Designing an antibody against peptidase inhibitor I78

A methionine in a strand of peptidase inhibitor I78, from Erythrobacteraceae, sits where both chains of the starting antibody Fv meet this target. All structures and outcomes here are computed predictions, untested by experiment.

The target, possibly one domain of the protein: MRIPILTSLALPLAACAGNAEPAETPADRMRQLTGGMCDADAVQNYLGRQANDEIGEEIVEKSGATILRWGPPYSNWTMDYRSNRVNVRYDAAMTITEITCG

The starting antibody: VH: EVQLVESGGGLVQPGGSLRLSCAASGFTIRDYFMHWVRQAPGKGLEWVASIVGYSGITSYADSVKGRFTISADTSKNTAYLQMNSLRAEDTAVYYCARGFELFGTDDSDSGALEYWGQGTLVTVSS VL: DIQMTQSPSSLSASVGDRVTITCRASQSIVGGLAWYQQKPGKAPKLLIYSDSNLQSGVPSRFSGSRSGTDFTLTISSLQPEDFATYYCQQEGLLRLGTFGQGTKVEIK

In silico complex, binder last:
Amino acid sequence: MRIPILTSLALPLAACAGNAEPAETPADRMRQLTGGMCDADAVQNYLGRQANDEIGEEIVEKSGATILRWGPPYSNWTMDYRSNRVNVRYDAAMTITEITCG
Amino acid sequence: EVQLVESGGGLVQPGGSLRLSCAASGFTIRDYFMHWVRQAPGKGLEWVASIVGYSGITSYADSVKGRFTISADTSKNTAYLQMNSLRAEDTAVYYCARGFELFGTDDSDSGALEYWGQGTLVTVSS
Amino acid sequence: DIQMTQSPSSLSASVGDRVTITCRASQSIVGGLAWYQQKPGKAPKLLIYSDSNLQSGVPSRFSGSRSGTDFTLTISSLQPEDFATYYCQQEGLLRLGTFGQGTKVEIK
Repeated sequence: MRIPILTSLALPLAACAGNAEPAETPADRMRQLTGGMCDADAVQNYLGRQANDEIGEEIVEKSGATILRWGPPYSNWTMDYRSNRVNVRYDAAMTITEITCG
Repeated sequence: EVQLVESGGGLVQPGGSLRLSCAASGFTIRDYFMHWVRQAPGKGLEWVASIVGYSGITSYADSVKGRFTISADTSKNTAYLQMNSLRAEDTAVYYCARGFELFGTDDSDSGALEYWGQGTLVTVSS
Repeated sequence: DIQMTQSPSSLSASVGDRVTITCRASQSIVGGLAWYQQKPGKAPKLLIYSDSNLQSGVPSRFSGSRSGTDFTLTISSLQPEDFATYYCQQEGLLRLGTFGQGTKVEIK
């Protein structure tokens, strides 16, 4: 039986600076678990928040995505699907109204 | 035809103030993000400030926060940059640019600056 | 802040040459990247948005691409009118990202 959230995976070490490996972040764990795939359910608590660049970075981190696409009101997105992309729509008051993957 | 025309630049002493104007035509600034970007002589481009035309929400670069104020008057279709406590390093050509359309239907347009004004020169010198 | 480092800072090339300009982000960016052309005494002109989308009216000899934190602007066959300085910029919603320092392209 696997321990679901206490599995201490060795972080890939890209740095050669001889410093201690940083502690694994929640985002690193999510990416390991999902393979970098977006999980929009993990970020629905951002609905109603004011859209800004800092909130966008949080949404990318917590969804496990690697890229974000902003959606102005009434805009249409391309029909291409990307499993690593989180889409964040806002209204004219800059309030987040919809968060999806694709 | 979309046009942006900046005005209000000039020579000012350190510690002084100037107000730049960006008169827009061919579109309604209420429906767009509007930006100021500056370029010091012989240097690259630096974002300064942004405003959402409809809501009036603003954002500023750290280098100008507390000294500069961006605003918009939708009845005049004009954006403004109030610059206070000016310093020599604020010397630049200041461009007004149009960003995102708030009520647009376009896909994949994501914060790039399609339309720019001609720029107005601000010189801060003792 | 994310730093955008362009290389080379300048280059000289002949008409017909393939020119490549690179912009490297100091860390991963979550949004797209834009490329601008600026001629002396003129405002910048948008060439490429969202990494690789060609702006309307821009010649098809221009293209953009992304690989991790590296972004590339390519001019497949340099023309005399392509003499300019080129800037990359991290796109943003309200707080726009940093511009690269620029790459000056000179025609031999």

Numbering runs sequentially along each chain. That methionine, target M94, touches heavy-chain F33, V52 and I57 and light-chain L93. Each trial alters the best design so far, the incumbent, and is compared with it.

The first trial makes light-chain L93R and R95H. Both old residues hydrogen-bond to target D53 through their backbones, and L93 nestles against target A51, W70, Y90 and M94. Would this variant bind more weakly than the incumbent, or more strongly? More weakly, the prediction says, with no reliable placement on the target. A charge among those nonpolar side chains may be costly, though neither swap is tested alone.

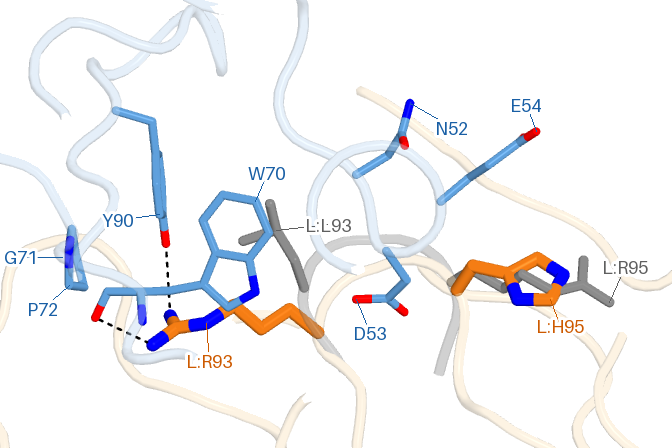
Light-chain L93R and R95H near target D53, W70 and Y90, with old side chains gray, new ones orange and target residues blue. These views use one predicted model apiece and draw its polar contacts as dashes; the text counts only contacts that most of the models share.

Next come light-chain S28Q and L94I. S28 has no lasting contact, while L94's backbone bonds to target D53. Is predicted binding better afterward? Better, yes, and both swaps are carried forward. Q28 stays free, but I94 keeps the bond and adds contact with target N52 and M94, while light-chain R95 settles against D53. Isoleucine's branching may fit better, although the credit cannot be divided.

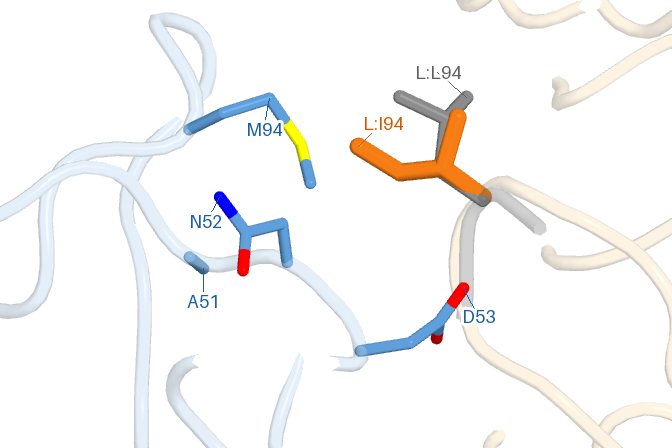
Light-chain L94I with target A51, N52, D53 and M94.

Heavy-chain E101 grazes target P72, and heavy-chain T105 has a backbone hydrogen bond to target N76. Are E101F and T105H expected to enhance affinity or reduce it? Neither, so the incumbent stays. F101 still only grazes P72, and H105 brushes target S75 and N76 without the bond, which suggests that bond contributes little.

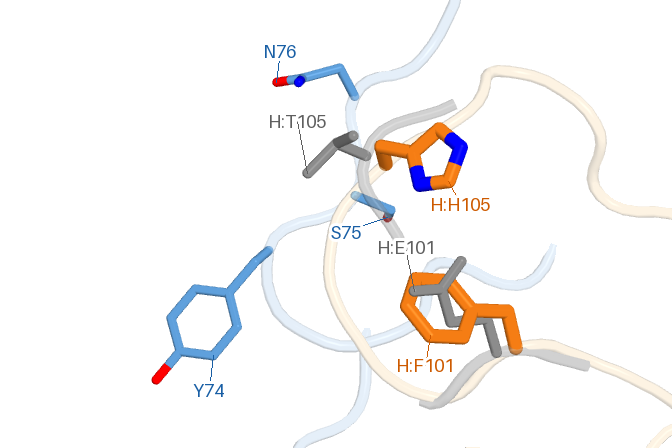
Heavy-chain T105H and E101F with target Y74, S75 and N76.

Heavy-chain D107 skims target N76, and light-chain G92 skims target D53. Do D107E and G92N bring a predicted gain of affinity? No, they reduce it, and the complex becomes uncertain. Glycine may permit a loop shape that asparagine hinders, but such faint contacts do not explain the loss.

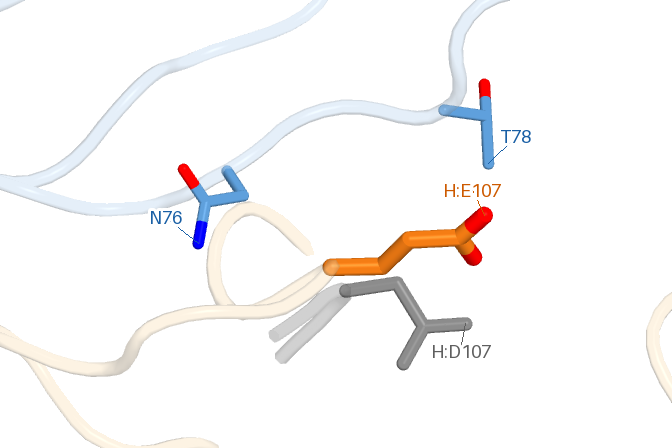
Heavy-chain D107E, overlaid on the earlier design's pose, with target N76 and T78.

Say we engineer in heavy-chain F103V and G104T. F103 rests on target P73, Y74 and A92, and G104 bonds backbone to backbone with target S75. Gain, loss or no real change? No real change in predicted binding. V103 retains P73 and Y74, while T104 loses the bond and just reaches P73. This stretch of the third heavy-chain loop appears forgiving.

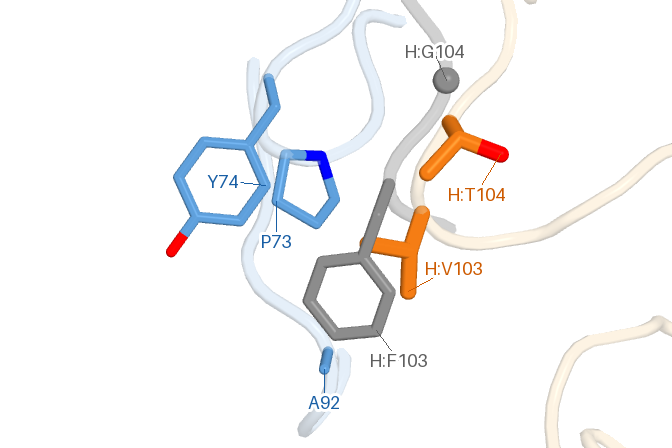
Heavy-chain F103V and G104T with target P73, Y74 and A92.

Would heavy-chain T105S, at the residue whose backbone bonds to target N76, weaken or strengthen predicted binding? Probably neither; the designs are roughly equal. Serine drops the bond and only brushes target S75, again suggesting that the bond is dispensable.

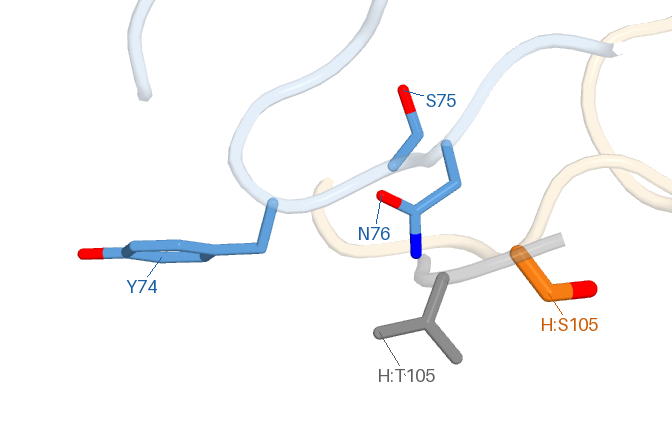
Heavy-chain T105S with target Y74, S75 and N76.

Heavy-chain F33 presses on target Y90 and M94. Light-chain I94 contacts target N52 and M94 and bonds to D53. Is modelled binding better after F33Y and I94M? No, it is worse. The antibody shifts, Y33 hardly reaches its partners, and the new methionine keeps only the D53 bond. Heavy-chain V52 leaves target M94, and light-chain V30 loses its backbone bond to target L68. Either swap could be upsetting a close fit around the target's methionine.

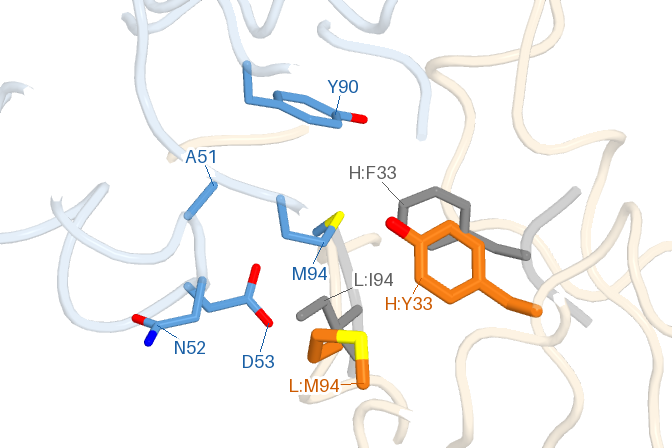
Light-chain I94M and heavy-chain F33Y with target N52, D53, Y90 and M94.

Is heavy-chain F33P, replacing that same ring against target Y90 and M94, expected to enhance or reduce affinity? To reduce it sharply, with no dependable arrangement of the complex. Proline removes the aromatic surface and constrains the backbone, and either could disturb the fit.

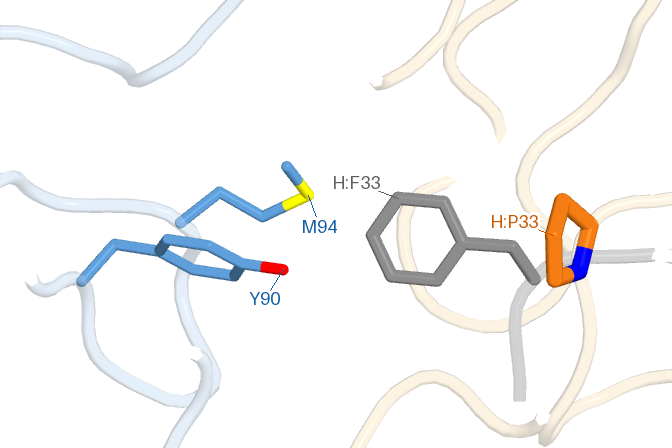
Heavy-chain F33P with target Y90 and M94.

Light-chain G31 makes no consistent contact with the target. Is G31L a gain-of-affinity swap? Yes, predicted affinity improves greatly, and this becomes the incumbent. Leucine lies against target L68 and W70, and neighbouring light-chain V30 gains contact with L68 too. The likely reason is that leucine covers hydrophobic surface which glycine, having no side chain, leaves unused.

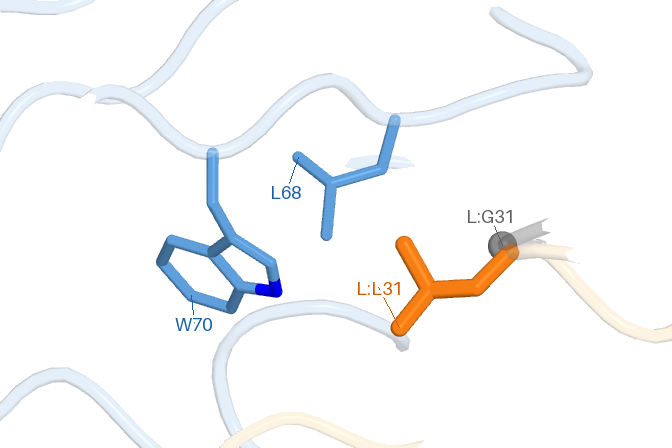
Light-chain G31L with target L68 and W70.

Say we make heavy-chain F103Y, adding a hydroxyl to the ring that meets target P73, Y74 and A92. Gain, loss or no real change? No real change is predicted. Tyrosine keeps those partners, so the hydroxyl seems to be accommodated. New contacts from heavy-chain L102 to target A92 and light-chain L93 to target N52 bring no evident benefit.

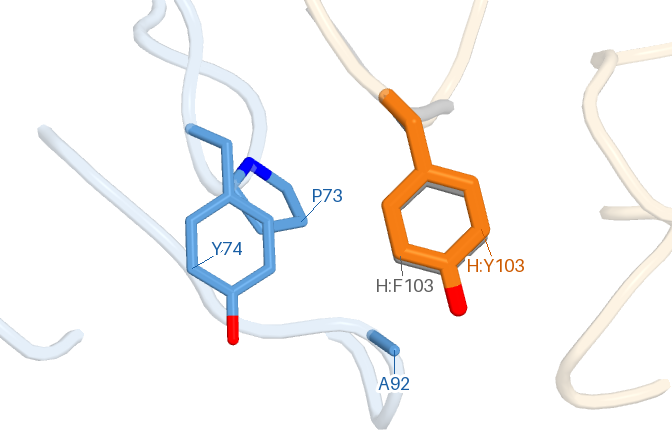
Heavy-chain F103Y with target P73, Y74 and A92.

Heavy-chain E101 lightly touches target P72. Light-chain V30 fits against target E57, V60 and L68, with a backbone bond to L68. Would E101I with V30L bind more weakly or more strongly? More weakly, by prediction. I101 only skims target P72 and Y90, while L30 loses both the contact and the bond with L68. The longer leucine may push the backbones apart, though it is not tested alone.

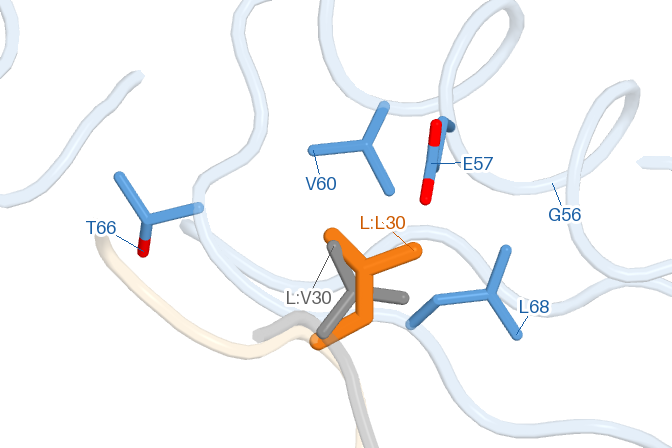
Light-chain V30L with target E57, V60, T66 and L68.

Light-chain R95 now lies against target D53, bonds to it through the backbone and forms a salt bridge with target E54. Is predicted binding better after R95Y? It is worse. Only the backbone bond survives. A bulky ring may suit this acidic spot poorly, so the lost salt bridge need not be the cause.

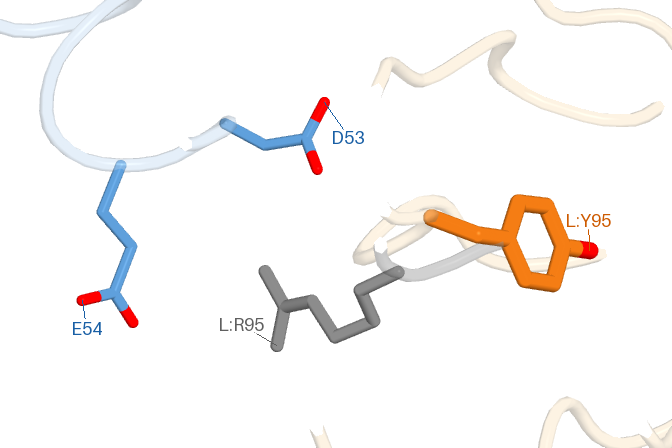
Light-chain R95Y with target D53 and E54.

Heavy-chain S55 sits just within reach of target A92, A93 and M94. Is S55W expected to enhance or reduce affinity? To reduce it greatly. Tryptophan contacts those residues and bonds to the A92 backbone, and light-chain Q28 and L93 gain contacts too. However, heavy-chain V52, Y54 and I57 lose their hold on target M94, A92 and Q50, respectively. The large ring probably wedges its own loop away.

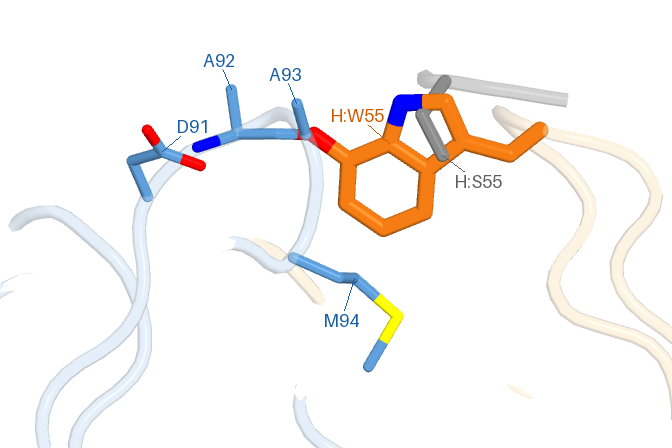
Heavy-chain S55W with target D91, A92, A93 and M94.

Heavy-chain F100 has no persistent contact, and heavy-chain T105 now brushes target S75 and N76. Do F100R and T105S raise predicted affinity? Yes, and both join the incumbent. R100 just reaches target W70, and S105 grazes target P72 and S75. Heavy-chain L102 gains target A92, and light-chain L93 gains target N52. T105S was neutral in an earlier design, which hints at F100R without isolating it. The contacts leave the gain unexplained, since the L102 and L93 ones also accompanied the neutral F103Y.

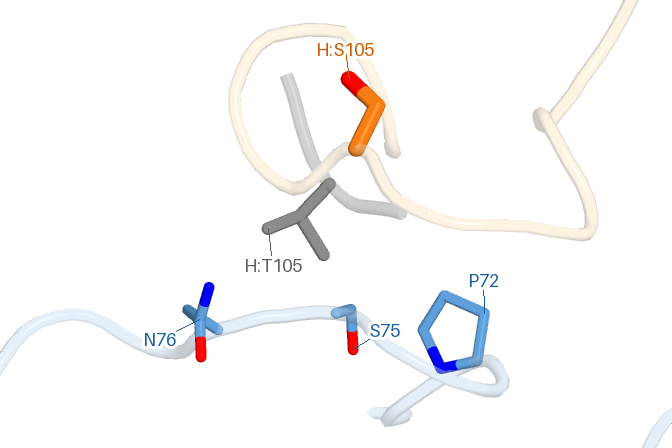
Heavy-chain T105S with target P72, S75 and N76.

Say we put in heavy-chain S108D, where serine stays clear of the target. Gain, loss or no real change? No real change in computed binding. Aspartate also stays clear, so its charge presumably has little to act on.

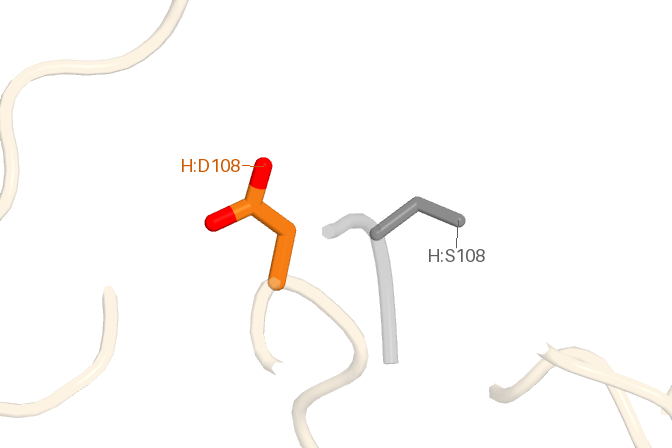
Heavy-chain S108D, with no target residue close enough to draw.

Would light-chain R95S, replacing the arginine that engages target D53 and E54, bind more weakly or more strongly? The prediction is roughly equal, so arginine stays. Serine gives up the salt bridge but keeps the backbone bond and adds a side-chain hydrogen bond to D53. A small polar residue apparently compensates where tyrosine does not.

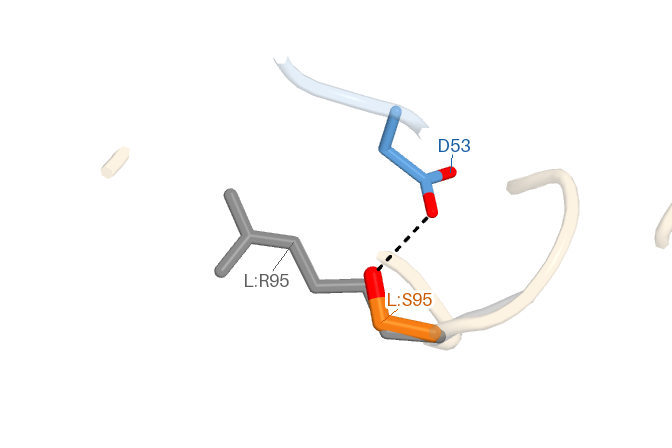
Light-chain R95S with target D53, the old binder overlaid on the new pose.

Light-chain Q27 makes glancing contact with target L6. Is predicted binding better after Q27M? Not better; it is unchanged. Methionine makes no lasting contact, suggesting that the original touch matters little.

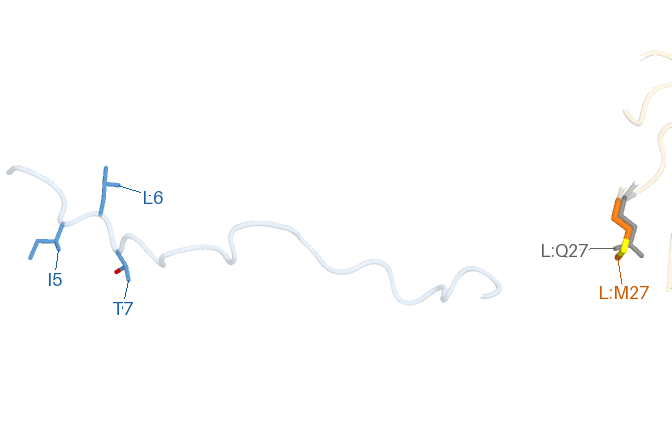
Light-chain Q27M with target I5, L6 and T7.

Heavy-chain F103 covers target P73, Y74 and A92. Light-chain L93 sits among target A51, N52, W70, Y90 and M94 and bonds to D53. Are F103R and L93D expected to enhance or reduce affinity? To reduce it severely, leaving no trustworthy model of the complex. Both put charge on largely nonpolar surface. Aspartate in a hydrophobic pocket beside acidic D53 is the likelier problem, but the pair cannot be separated.

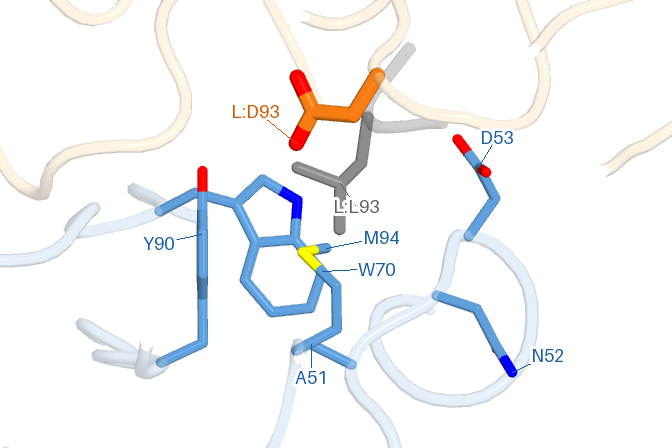
Light-chain L93D, overlaid on the earlier design's pose, with target D53, W70, Y90 and M94.

The best design carries light-chain S28Q, G31L and L94I with heavy-chain F100R and T105S. It is predicted to bind far better than the start, with a confidently modelled interface.

Its sequence: VH: EVQLVESGGGLVQPGGSLRLSCAASGFTIRDYFMHWVRQAPGKGLEWVASIVGYSGITSYADSVKGRFTISADTSKNTAYLQMNSLRAEDTAVYYCARGRELFGSDDSDSGALEYWGQGTLVTVSS VL: DIQMTQSPSSLSASVGDRVTITCRASQQIVLGLAWYQQKPGKAPKLLIYSDSNLQSGVPSRFSGSRSGTDFTLTISSLQPEDFATYYCQQEGLIRLGTFGQGTKVEIK

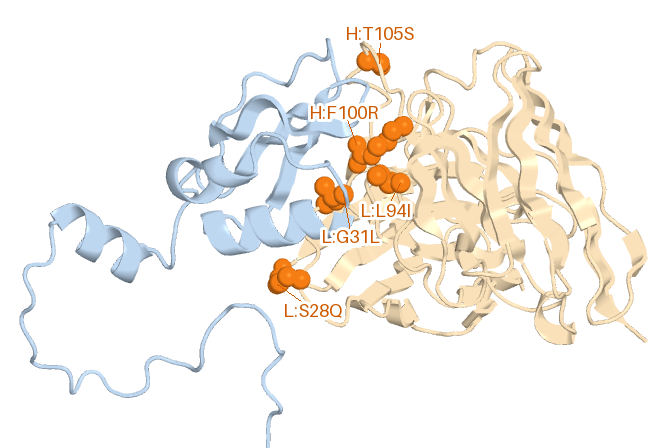
The final complex, with the target pale blue, the binder pale orange and side chains that differ from the start as orange spheres.

The predictions favor well-fitted hydrophobic side chains over target L68, W70, Y90 and M94. Light-chain L31 has the clearest support, beside V30 and its backbone bond to L68. Light-chain L93 and I94 and heavy-chain F33, V52 and I57 surround target M94. The backbones of light-chain 93 to 95 hold target D53, with arginine or serine serving at 95. Heavy-chain R100 and S105 are favored as a pair, while heavy-chain 103 accepts other uncharged side chains.

The predictions argue against proline at heavy-chain 33, tryptophan at heavy-chain 55 and tyrosine at light-chain 95. Paired swaps also warn, less firmly, against charge at light-chain 93 and larger residues at light-chain 30 and 92. Overall, they favor covering bare hydrophobic surface without dislodging the neighbours already in place.